The target was a gamma-butyrobetaine hydroxylase-like N-terminal domain-containing protein from Thiothrix.

Target sequence: MQYAPTVRFEMTPIDITLNQKTRELLITWPGDEVHALSCEYLRVNSPSAEVRGHGPGQEKLQIGKEDVNIKGIEPVGHYAVQLTFDDNHDSGIYDWNLLYDLGKNMEQYWAEYLAKLEAAGYQRKAPGQVI

Starting nanobody, numbered sequentially along the chain: QVQLVESGGGLVQAGGSLRLSCAASGFTSGIIRMAWYRQAPGKQRELVAAIPDDDIPTYADFVKGRFTISRGNAKNTVYLQMNSLSVEDTAVYYCATILRLGPYYLRLYWGQGTQVTVSS

The predicted pose of the binder on its target:
């Protein structure tokens, strides 16, 4: 017998749409709440072991992802989607709770990511700046 | 247009059984990714069981082996066999699906629900 994660209706999306031109994943939640999550933001916060490591404190800073896009979206059960990025990263399974948390706290998490890049000496490129 | 219609609910004594059915119509192709949710009065709707397109079902912990989700011979129908029912299973049971409306567009659809009432 396999057990599903706890899923609550208020954390179940109404629809999920990728705009490949703007590189944003749009998620509409109950109550007309809409989150626009950039592909870069999703990529650098991937729940995969490649990004998160194998435990707390083992997260790996992702650099050079300014131009990444999503090329595949596949449902996993009724609780998540698997996102395939055009850098061939496909090991992240984003459950509904994670997606909501990422959208709700995007300003904070993005600022934290930018601070980590600065501390590591990495200068982000503008989208399409180098080509 | 997608429609989900649940049936099979009703009144049953504790320890009894019911079989819920969900019929889907109005979609163009593909295997239906179906789930059953339930909502008891004053509570939030919660996942009960899911059957994805690879037919490996999953269940909420409270099911404890009492319920079985299955797909019918017509791929547009799923069932929930509910055994050993108790009063705590009293709820409206909803069928739900995730449909792909385009290469990069997913939408969740819900039925209107069927009432299950378990008497002591």
């Amino acid at each position: 017998m396999q057990y599903a994660p706890t899923v609550r209706f208020e954390m179940t999306p109404i629809d999920i749409t990728l705009n490949q031109k703007t590189r944003e994943l749009l998620i509409t939640w109950p109550g007309d709440e809409v989150h626009a999550l950039s592909c870069e933001y999703l990529r650098v916060n991937s729940p995969s072991a490649e990004v998160r490591g194998h435990g707390p404190g083992q997260e790996k800073l992702q650099i050079g992802k300014e131009d990444v896009n999503i090329k595949g979206i596949e449902p996993v059960g009724h609780y998540a989607v698997q996102l395939t990025f055009d850098d061939n990263h496909d090991s992240g399974i984003y459950d509904w709770n994670l997606l909501y948390d990422l959208g709700k706290n995007m300003e904070q998490y993005w600022a934290e990511y930018l601070a980590k890049l600065e501390a590591a000496g990495y200068q982000r490129k503008a989208p399409g700046q180098v080509i | 247009q997608v429609q989900l219609v649940e049936s099979g609910g009703g009144l049953v004594q504790a320890g009894g059984s019911l079989r819920l059915s969900c019929a889907a119509s109005g979609f163009t192709s593909g295997i239906i990714r179906m789930a059953w949710y339930r909502q008891a009065p004053g509570k939030q709707r919660e996942l009960v069981a899911a059957i994805p397109d690879d037919d490996i079902p999953t269940y909420a912990d409270f099911v404890k082996g009492r319920f079985t989700i299955s797909r019918g011979n017509a791929k547009n129908t799923v069932y929930l066999q509910m055994n050993s029912l108790s009063v705590e299973d009293t709820a409206v049971y909803y069928c739900a699906t995730i449909l792909r409306l385009g290469p990069y567009y997913l939408r969740l659809y819900w039925g209107q629900g069927t009432q299950v009432t378990v008497s002591s």

All structures and effects described here were predicted by a model, and binding was never measured.

## Design 1: position 50

Leucine in place of the binder's Ala50, in CDR2, left predicted binding about the same. Alanine had rested against the target's His78, whereas leucine lay against the neighbouring Gly77, and binder Ala96 and Thr97 picked up contacts with His78. The extra bulk seemed to redistribute contacts without improving the fit, so the starting nanobody remained the working design.

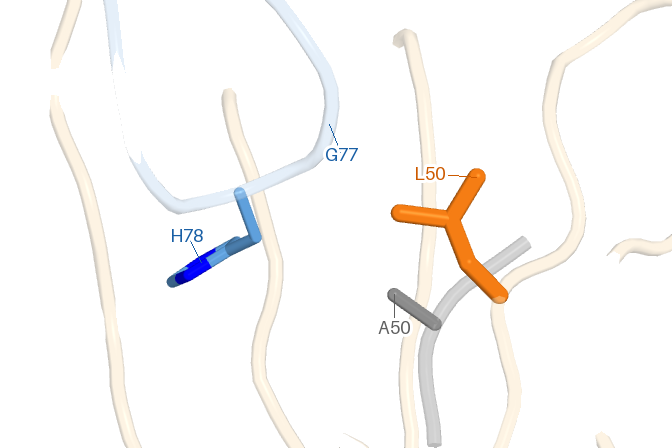
Leucine (orange) in place of Ala50 (gray), with target Gly77 and His78 in blue. Each close-up shows one of several predicted models, with close polar atoms joined by dashes; some don't hold up in repeat predictions, and the text doesn't count them.

## Design 2: positions 100, 104 and 108

With lysine in place of Arg100, asparagine in place of Tyr104 and threonine in place of Leu108, all in CDR3, predicted affinity hardly moved. Lysine preserved arginine's salt bridge to target Glu74 and its hydrogen bond to the Ile73 backbone. Asparagine lost tyrosine's contacts with target Gln20 and Lys71, while threonine added a hydrogen bond to the target's Pro13 backbone. Main-chain pairing with target Leu18 and Ile14 survived, which may explain the tolerance. None of the replacements was kept.

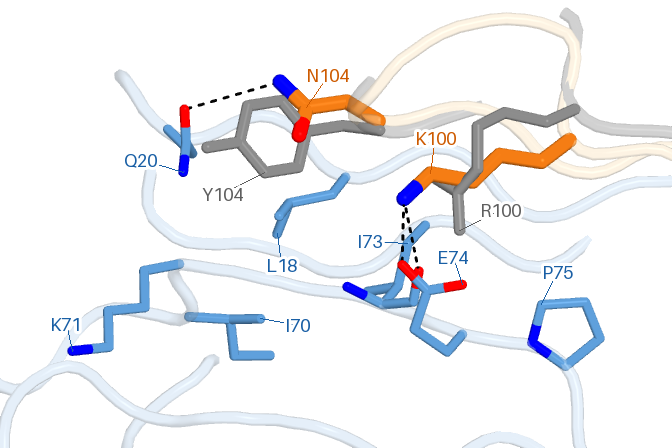
Asparagine in place of Tyr104 and lysine in place of Arg100, near target Leu18, Gln20, Lys71, Ile73 and Glu74.

## Design 3: positions 33 and 108

Glutamate in place of Arg33, in CDR1, together with isoleucine in place of Leu108, made predicted binding stronger. Arginine had leaned on target Pro75; glutamate settled against Gly77 and His78 and added a side-chain hydrogen bond to the His78 backbone. Isoleucine kept the main-chain bond to target Ile14 and also packed against Pro13 and Ile14, a nonpolar patch plausibly suited to its branched shape. Either replacement could have been responsible, and both entered the working design.

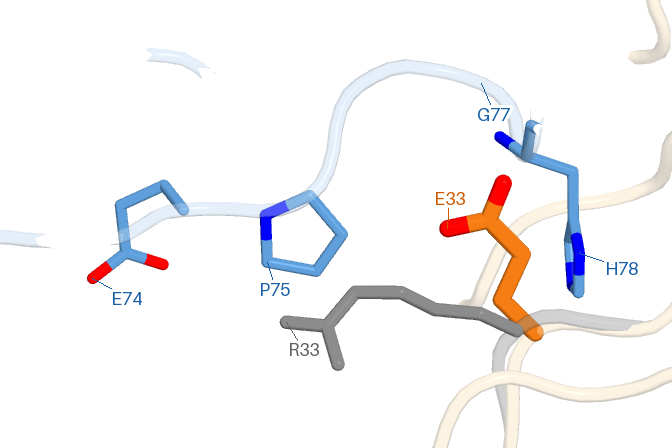
Glutamate in place of Arg33, beside target Glu74, Pro75, Gly77 and His78.

## Design 4: positions 53 and 102

Asparagine in place of Asp53, in CDR2, and alanine in place of Gly102, in CDR3, left the modelled interaction essentially unchanged. Neither position held a consistent contact with the target before or after, which probably explained the indifference. The working design stayed as it was.

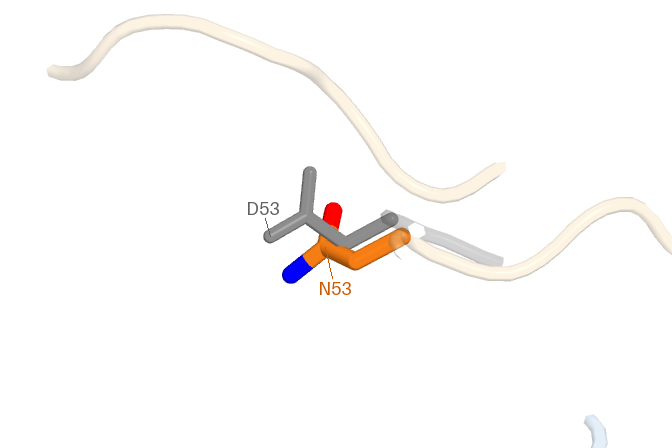
Asparagine in place of Asp53, with no target residue near enough to be shown.

## Design 5: positions 57, 100 and 106

Glutamine in place of Pro57, serine in place of Arg100 and isoleucine in place of Leu106 were together predicted to diminish binding. Positions 57 and 106 retained their main-chain bonds to target Gln2 and Ile16, respectively. Serine, short and uncharged, touched target Pro75 but gave up the Glu74 salt bridge and the bond to the Ile73 backbone. That loss was the likeliest cause, although this design did not isolate it. The replacements were dropped.

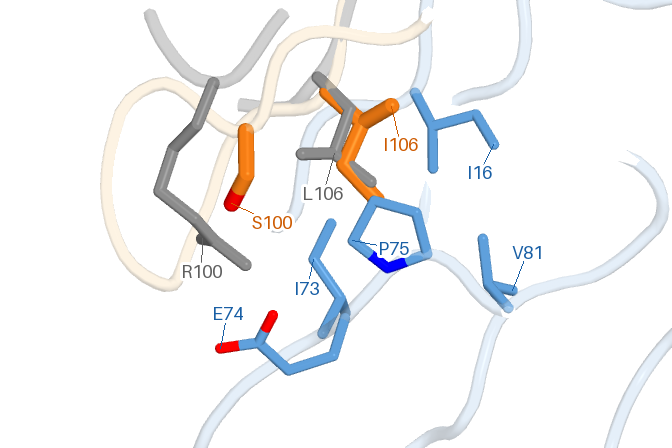
Isoleucine in place of Leu106 and serine in place of Arg100, near target Ile16, Ile73, Glu74 and Pro75.

## Design 6: position 32

Valine in place of Ile32 made no appreciable difference to predicted affinity. Neither version of this CDR1 residue engaged the target steadily in this comparison, so shortening it by one carbon presumably mattered little. Isoleucine was retained.

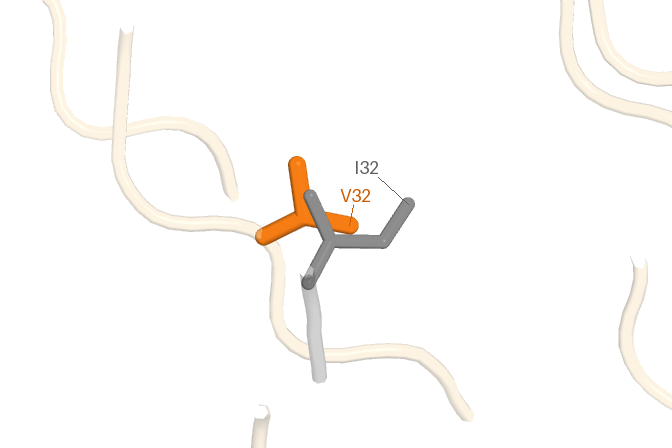
Valine in place of Ile32, with no target residue within drawing range.

## Design 7: positions 59, 98 and 108

With methionine in place of Tyr59, glutamine in place of Ile98 and lysine in place of Ile108, predicted binding was far weaker. The model could no longer place the binder reliably, so only the old contacts offered clues. Tyr59 had lain against target Met1, Ile98 against target Pro75 and His78, and Ile108 against target Pro13 and Ile14. Polar or charged groups at the isoleucine sites may have spoiled this packing, but no single replacement could be blamed. All were discarded.

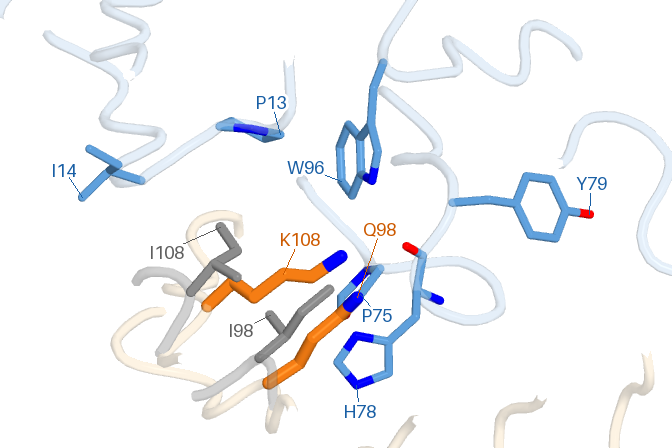
Lysine in place of Ile108 and glutamine in place of Ile98, laid onto the earlier pose near target Pro13, Ile14, Pro75 and His78.

## Design 8: position 105

Arginine in place of Tyr105, in CDR3, increased predicted affinity. Tyrosine had touched and hydrogen-bonded to target Asp15. Arginine formed a salt bridge with that aspartate and also reached Thr17, adding a hydrogen bond and packing. Residues two apart on a strand point the same way, so a polar side chain spanning both probably suited this surface. Arg105 joined the working design.

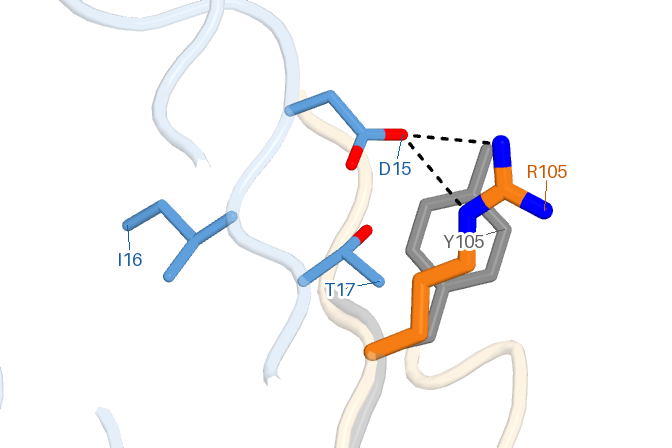
Arginine in place of Tyr105, alongside target Asp15, Ile16 and Thr17.

## Design 9: position 100

With phenylalanine in place of Arg100, the modelled interaction got weaker. The ring lay on target Pro75 but could supply neither the salt bridge to Glu74 nor the hydrogen bond to the Ile73 backbone. Taken with the earlier lysine and serine designs, this lone replacement suggested that the site favored a long, positively charged hydrogen-bond donor. Arg100 stayed.

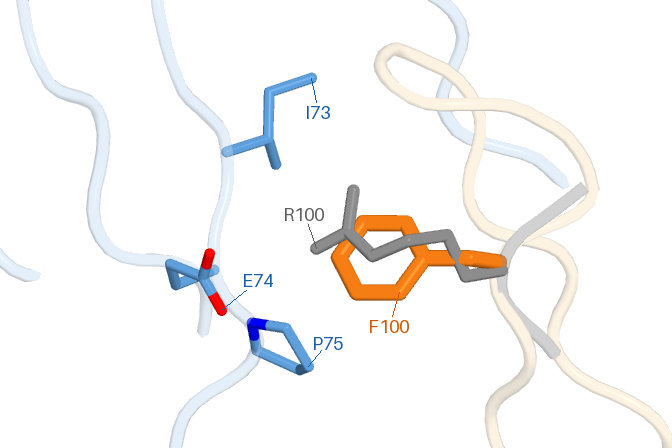
Phenylalanine in place of Arg100, next to target Ile73, Glu74 and Pro75.

## Design 10: positions 33 and 105

Glutamine in place of Glu33 and histidine in place of Arg105 gave much the same predicted binding. Glutamine still sat against target Gly77 and His78 and bonded to the His78 backbone, though no longer to that of Gly77. Histidine lacked arginine's salt bridge but hydrogen-bonded to both target Asp15 and Thr17. Hydrogen bonding may therefore have mattered more than charge at these sites. The pair was not carried forward.

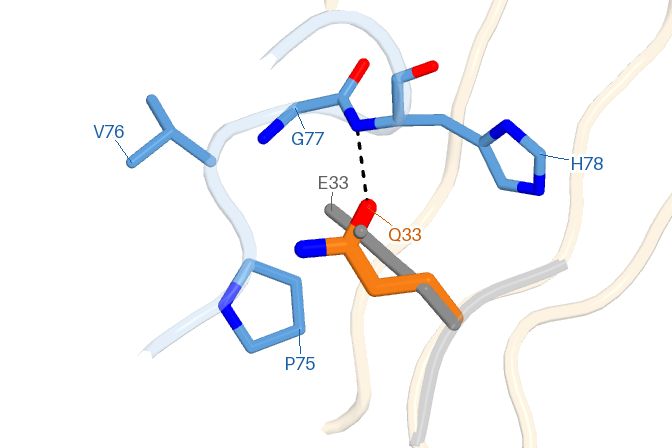
Glutamine in place of Glu33, by target Pro75, Val76, Gly77 and His78.

## Design 11: positions 56 and 106

Threonine in place of Ile56 and aspartate in place of Leu106 sharply decreased predicted affinity, leaving no dependable model of the complex. Ile56 had only grazed target Gln2, whereas Leu106 had paired with the target's Ile16 backbone and rested on Pro75. Burying a carboxylate in such nonpolar surroundings is costly, which made aspartate the more plausible cause. Neither replacement was adopted.

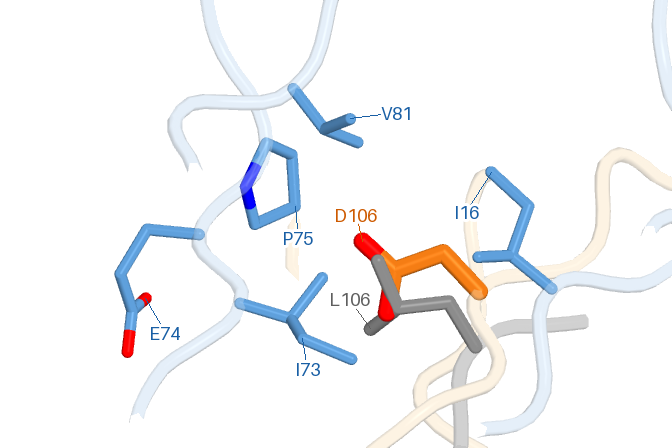
Aspartate in place of Leu106, laid onto the earlier pose among target Ile16, Ile73, Glu74, Pro75 and Val81.

## Design 12: positions 50 and 105

With lysine in place of Ala50 and glutamine in place of Arg105, the modelled interaction got much weaker. Alanine had by now been packing against target Gly77, which lysine scarcely brushed. The binder shifted, and its Ala35 and Tyr37 lost their packing on target His78 and Phe9, respectively. Glutamine gave up the salt bridge but bonded to target Asp15 and Thr17, as the tolerated histidine had. Suspicion thus fell, without proof, on the long, charged lysine. The working design was unchanged.

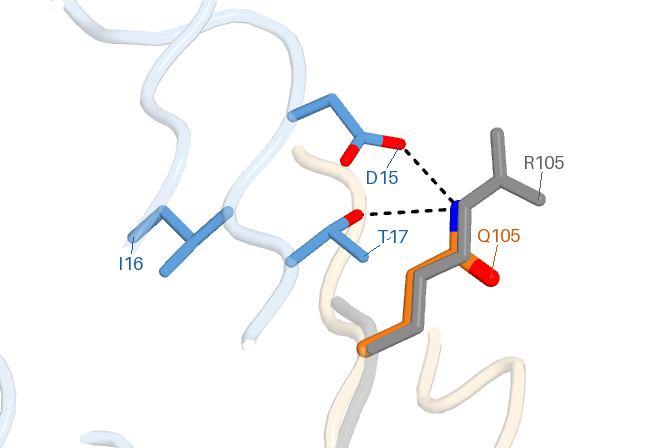
Glutamine in place of Arg105, facing target Asp15, Ile16 and Thr17.

## Design 13: positions 57 and 96

Threonine in place of Pro57 and tyrosine in place of Ala96 resulted in lower predicted affinity. Threonine lost proline's faint contact with target Gln2. At the base of CDR3, alanine had only skimmed target His78, and tyrosine hydrogen-bonded to its backbone. However, binder Tyr37 lost its own bond to that backbone, and both it and Ala35 stopped packing on His78. The large ring may have crowded out useful neighbours. Both replacements were set aside.

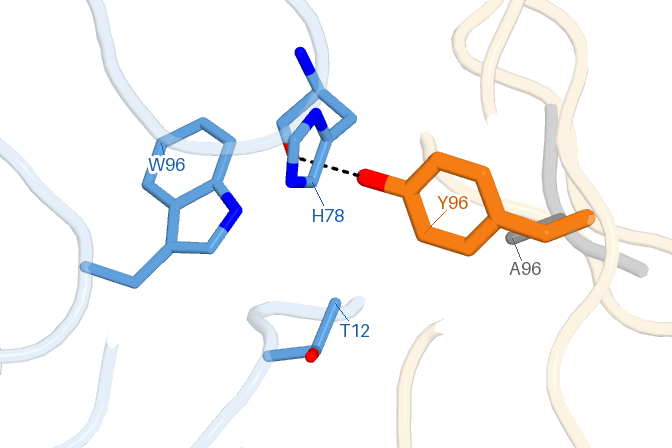
Tyrosine in place of Ala96, near target Thr12, His78 and Trp96.

## Design 14: positions 30, 52 and 105

Alanine in place of Gly30, asparagine in place of Pro52 and histidine in place of Arg105 were predicted to boost binding. Positions 30 and 52 had no lasting target contact in either form. Histidine exchanged the salt bridge with target Asp15 for a hydrogen bond and kept hold of Thr17, while binder Pro57 gained a main-chain bond to target Gln2. These contacts did not fully explain the gain, particularly as design 10 had also carried histidine. Altered CDR1 or CDR2 loop shape was one possibility. All three replacements passed into the working design.

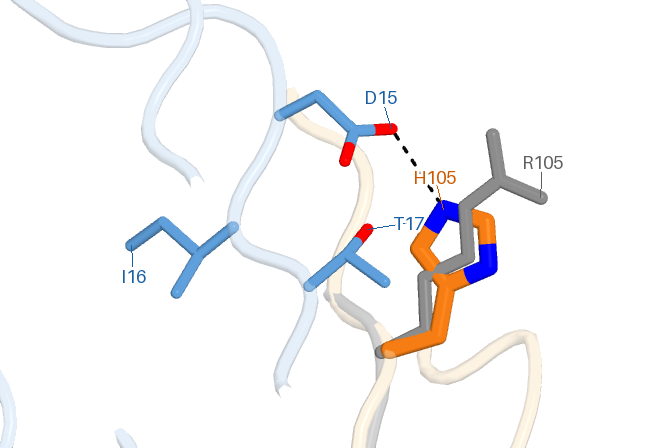
Histidine in place of Arg105, with target Asp15, Ile16 and Thr17.

## Design 15: positions 56 and 59

With leucine in place of Ile56 and aspartate in place of Tyr59, both in CDR2, predicted binding was weaker. Position 56 lost only a marginal touch on target Gln2. Tyr59, however, had packed against target Met1 and Tyr3 and paired with the backbone of Gln2 and Ala4, and aspartate maintained none of this. The ring probably helped hold the target's N-terminal segment in position for that pairing. The replacements were not kept.

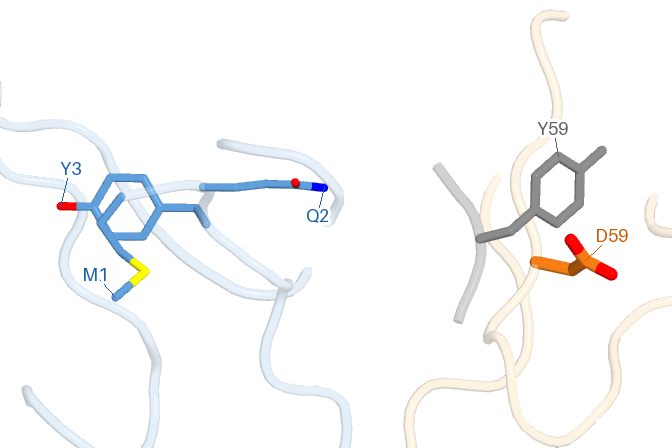
Aspartate in place of Tyr59, near target Met1, Gln2 and Tyr3.

## Design 16: positions 33, 104 and 105

Arginine in place of Glu33, phenylalanine in place of Tyr104 and tyrosine in place of His105 made predicted affinity far lower, and the binder docked differently. Residue 33 left target Pro75, Gly77 and His78 for Asp15, Thr17 and Leu26. Residues 104 and 105 abandoned the target strand around Asp15 to Leu18 for a patch formed by target Met106, Glu107 and Trp110. Reverting positions 33 and 105 while removing the Tyr104 hydroxyl, a likely partner for target Gln20, may have undermined the original arrangement, but the effects could not be separated. The working design stood.

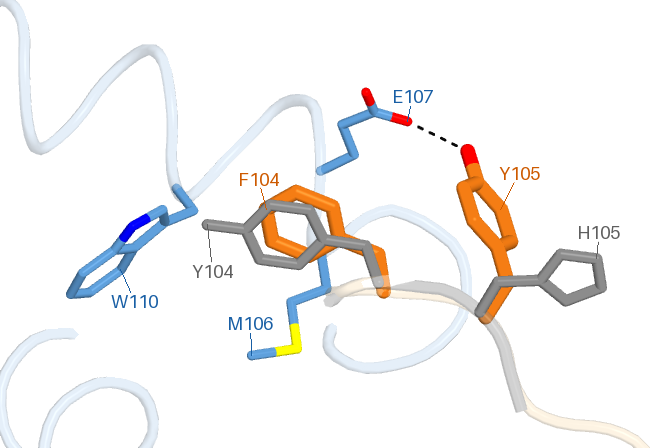
Phenylalanine in place of Tyr104 and tyrosine in place of His105, with the old binder laid onto the new pose near target Met106, Glu107 and Trp110.

## The final design

Design 14 was the best overall, with far stronger predicted binding than the starting nanobody. It carried alanine in place of Gly30, glutamate in place of Arg33, asparagine in place of Pro52, histidine in place of Tyr105 and isoleucine in place of Leu108.

Final sequence: QVQLVESGGGLVQAGGSLRLSCAASGFTSAIIEMAWYRQAPGKQRELVAAINDDDIPTYADFVKGRFTISRGNAKNTVYLQMNSLSVEDTAVYYCATILRLGPYHLRIYWGQGTQVTVSS

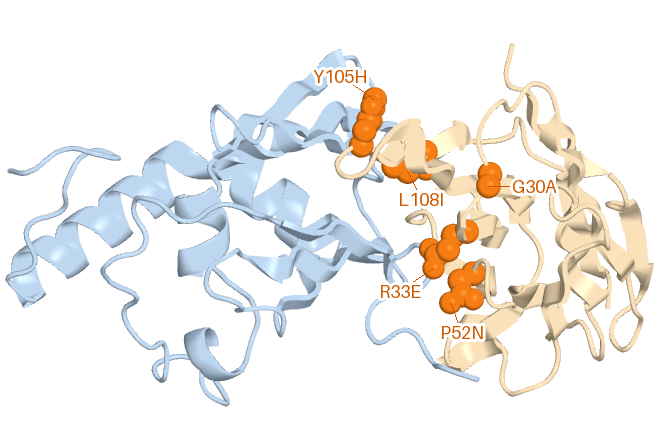
The final complex, with the target pale blue, the binder pale orange and side chains that differ from the start as orange spheres.

## What the predictions favored

The predictions favored a CDR3 whose backbone paired, at positions 104, 106 and 108, with target Leu18, Ile16 and Ile14. The best designs had nonpolar side chains at binder positions 98 and 106 against target Pro75, and isoleucine at 108 against target Pro13 and Ile14. Position 100 appeared to need arginine or lysine for target Glu74, while 105 did well with histidine or arginine reaching both target Asp15 and Thr17.

Around target Gly77 and His78, the predictions favored glutamate or glutamine at binder position 33, an uncharged residue at 50 and a small one at 96, leaving room for framework Tyr37. The target's N-terminal segment was held by binder Tyr59 and by framework residues 44 to 47, which were never varied.

The changes to avoid were those that accompanied weaker predicted binding: loss of the positive charge at 100, a bulky ring at 96, a polar group at 98, charge at 50, 59, 106 or 108, and the combination of Arg33, Phe104 and Tyr105. Of these, only the lesson at position 100 was supported by a replacement tested alone.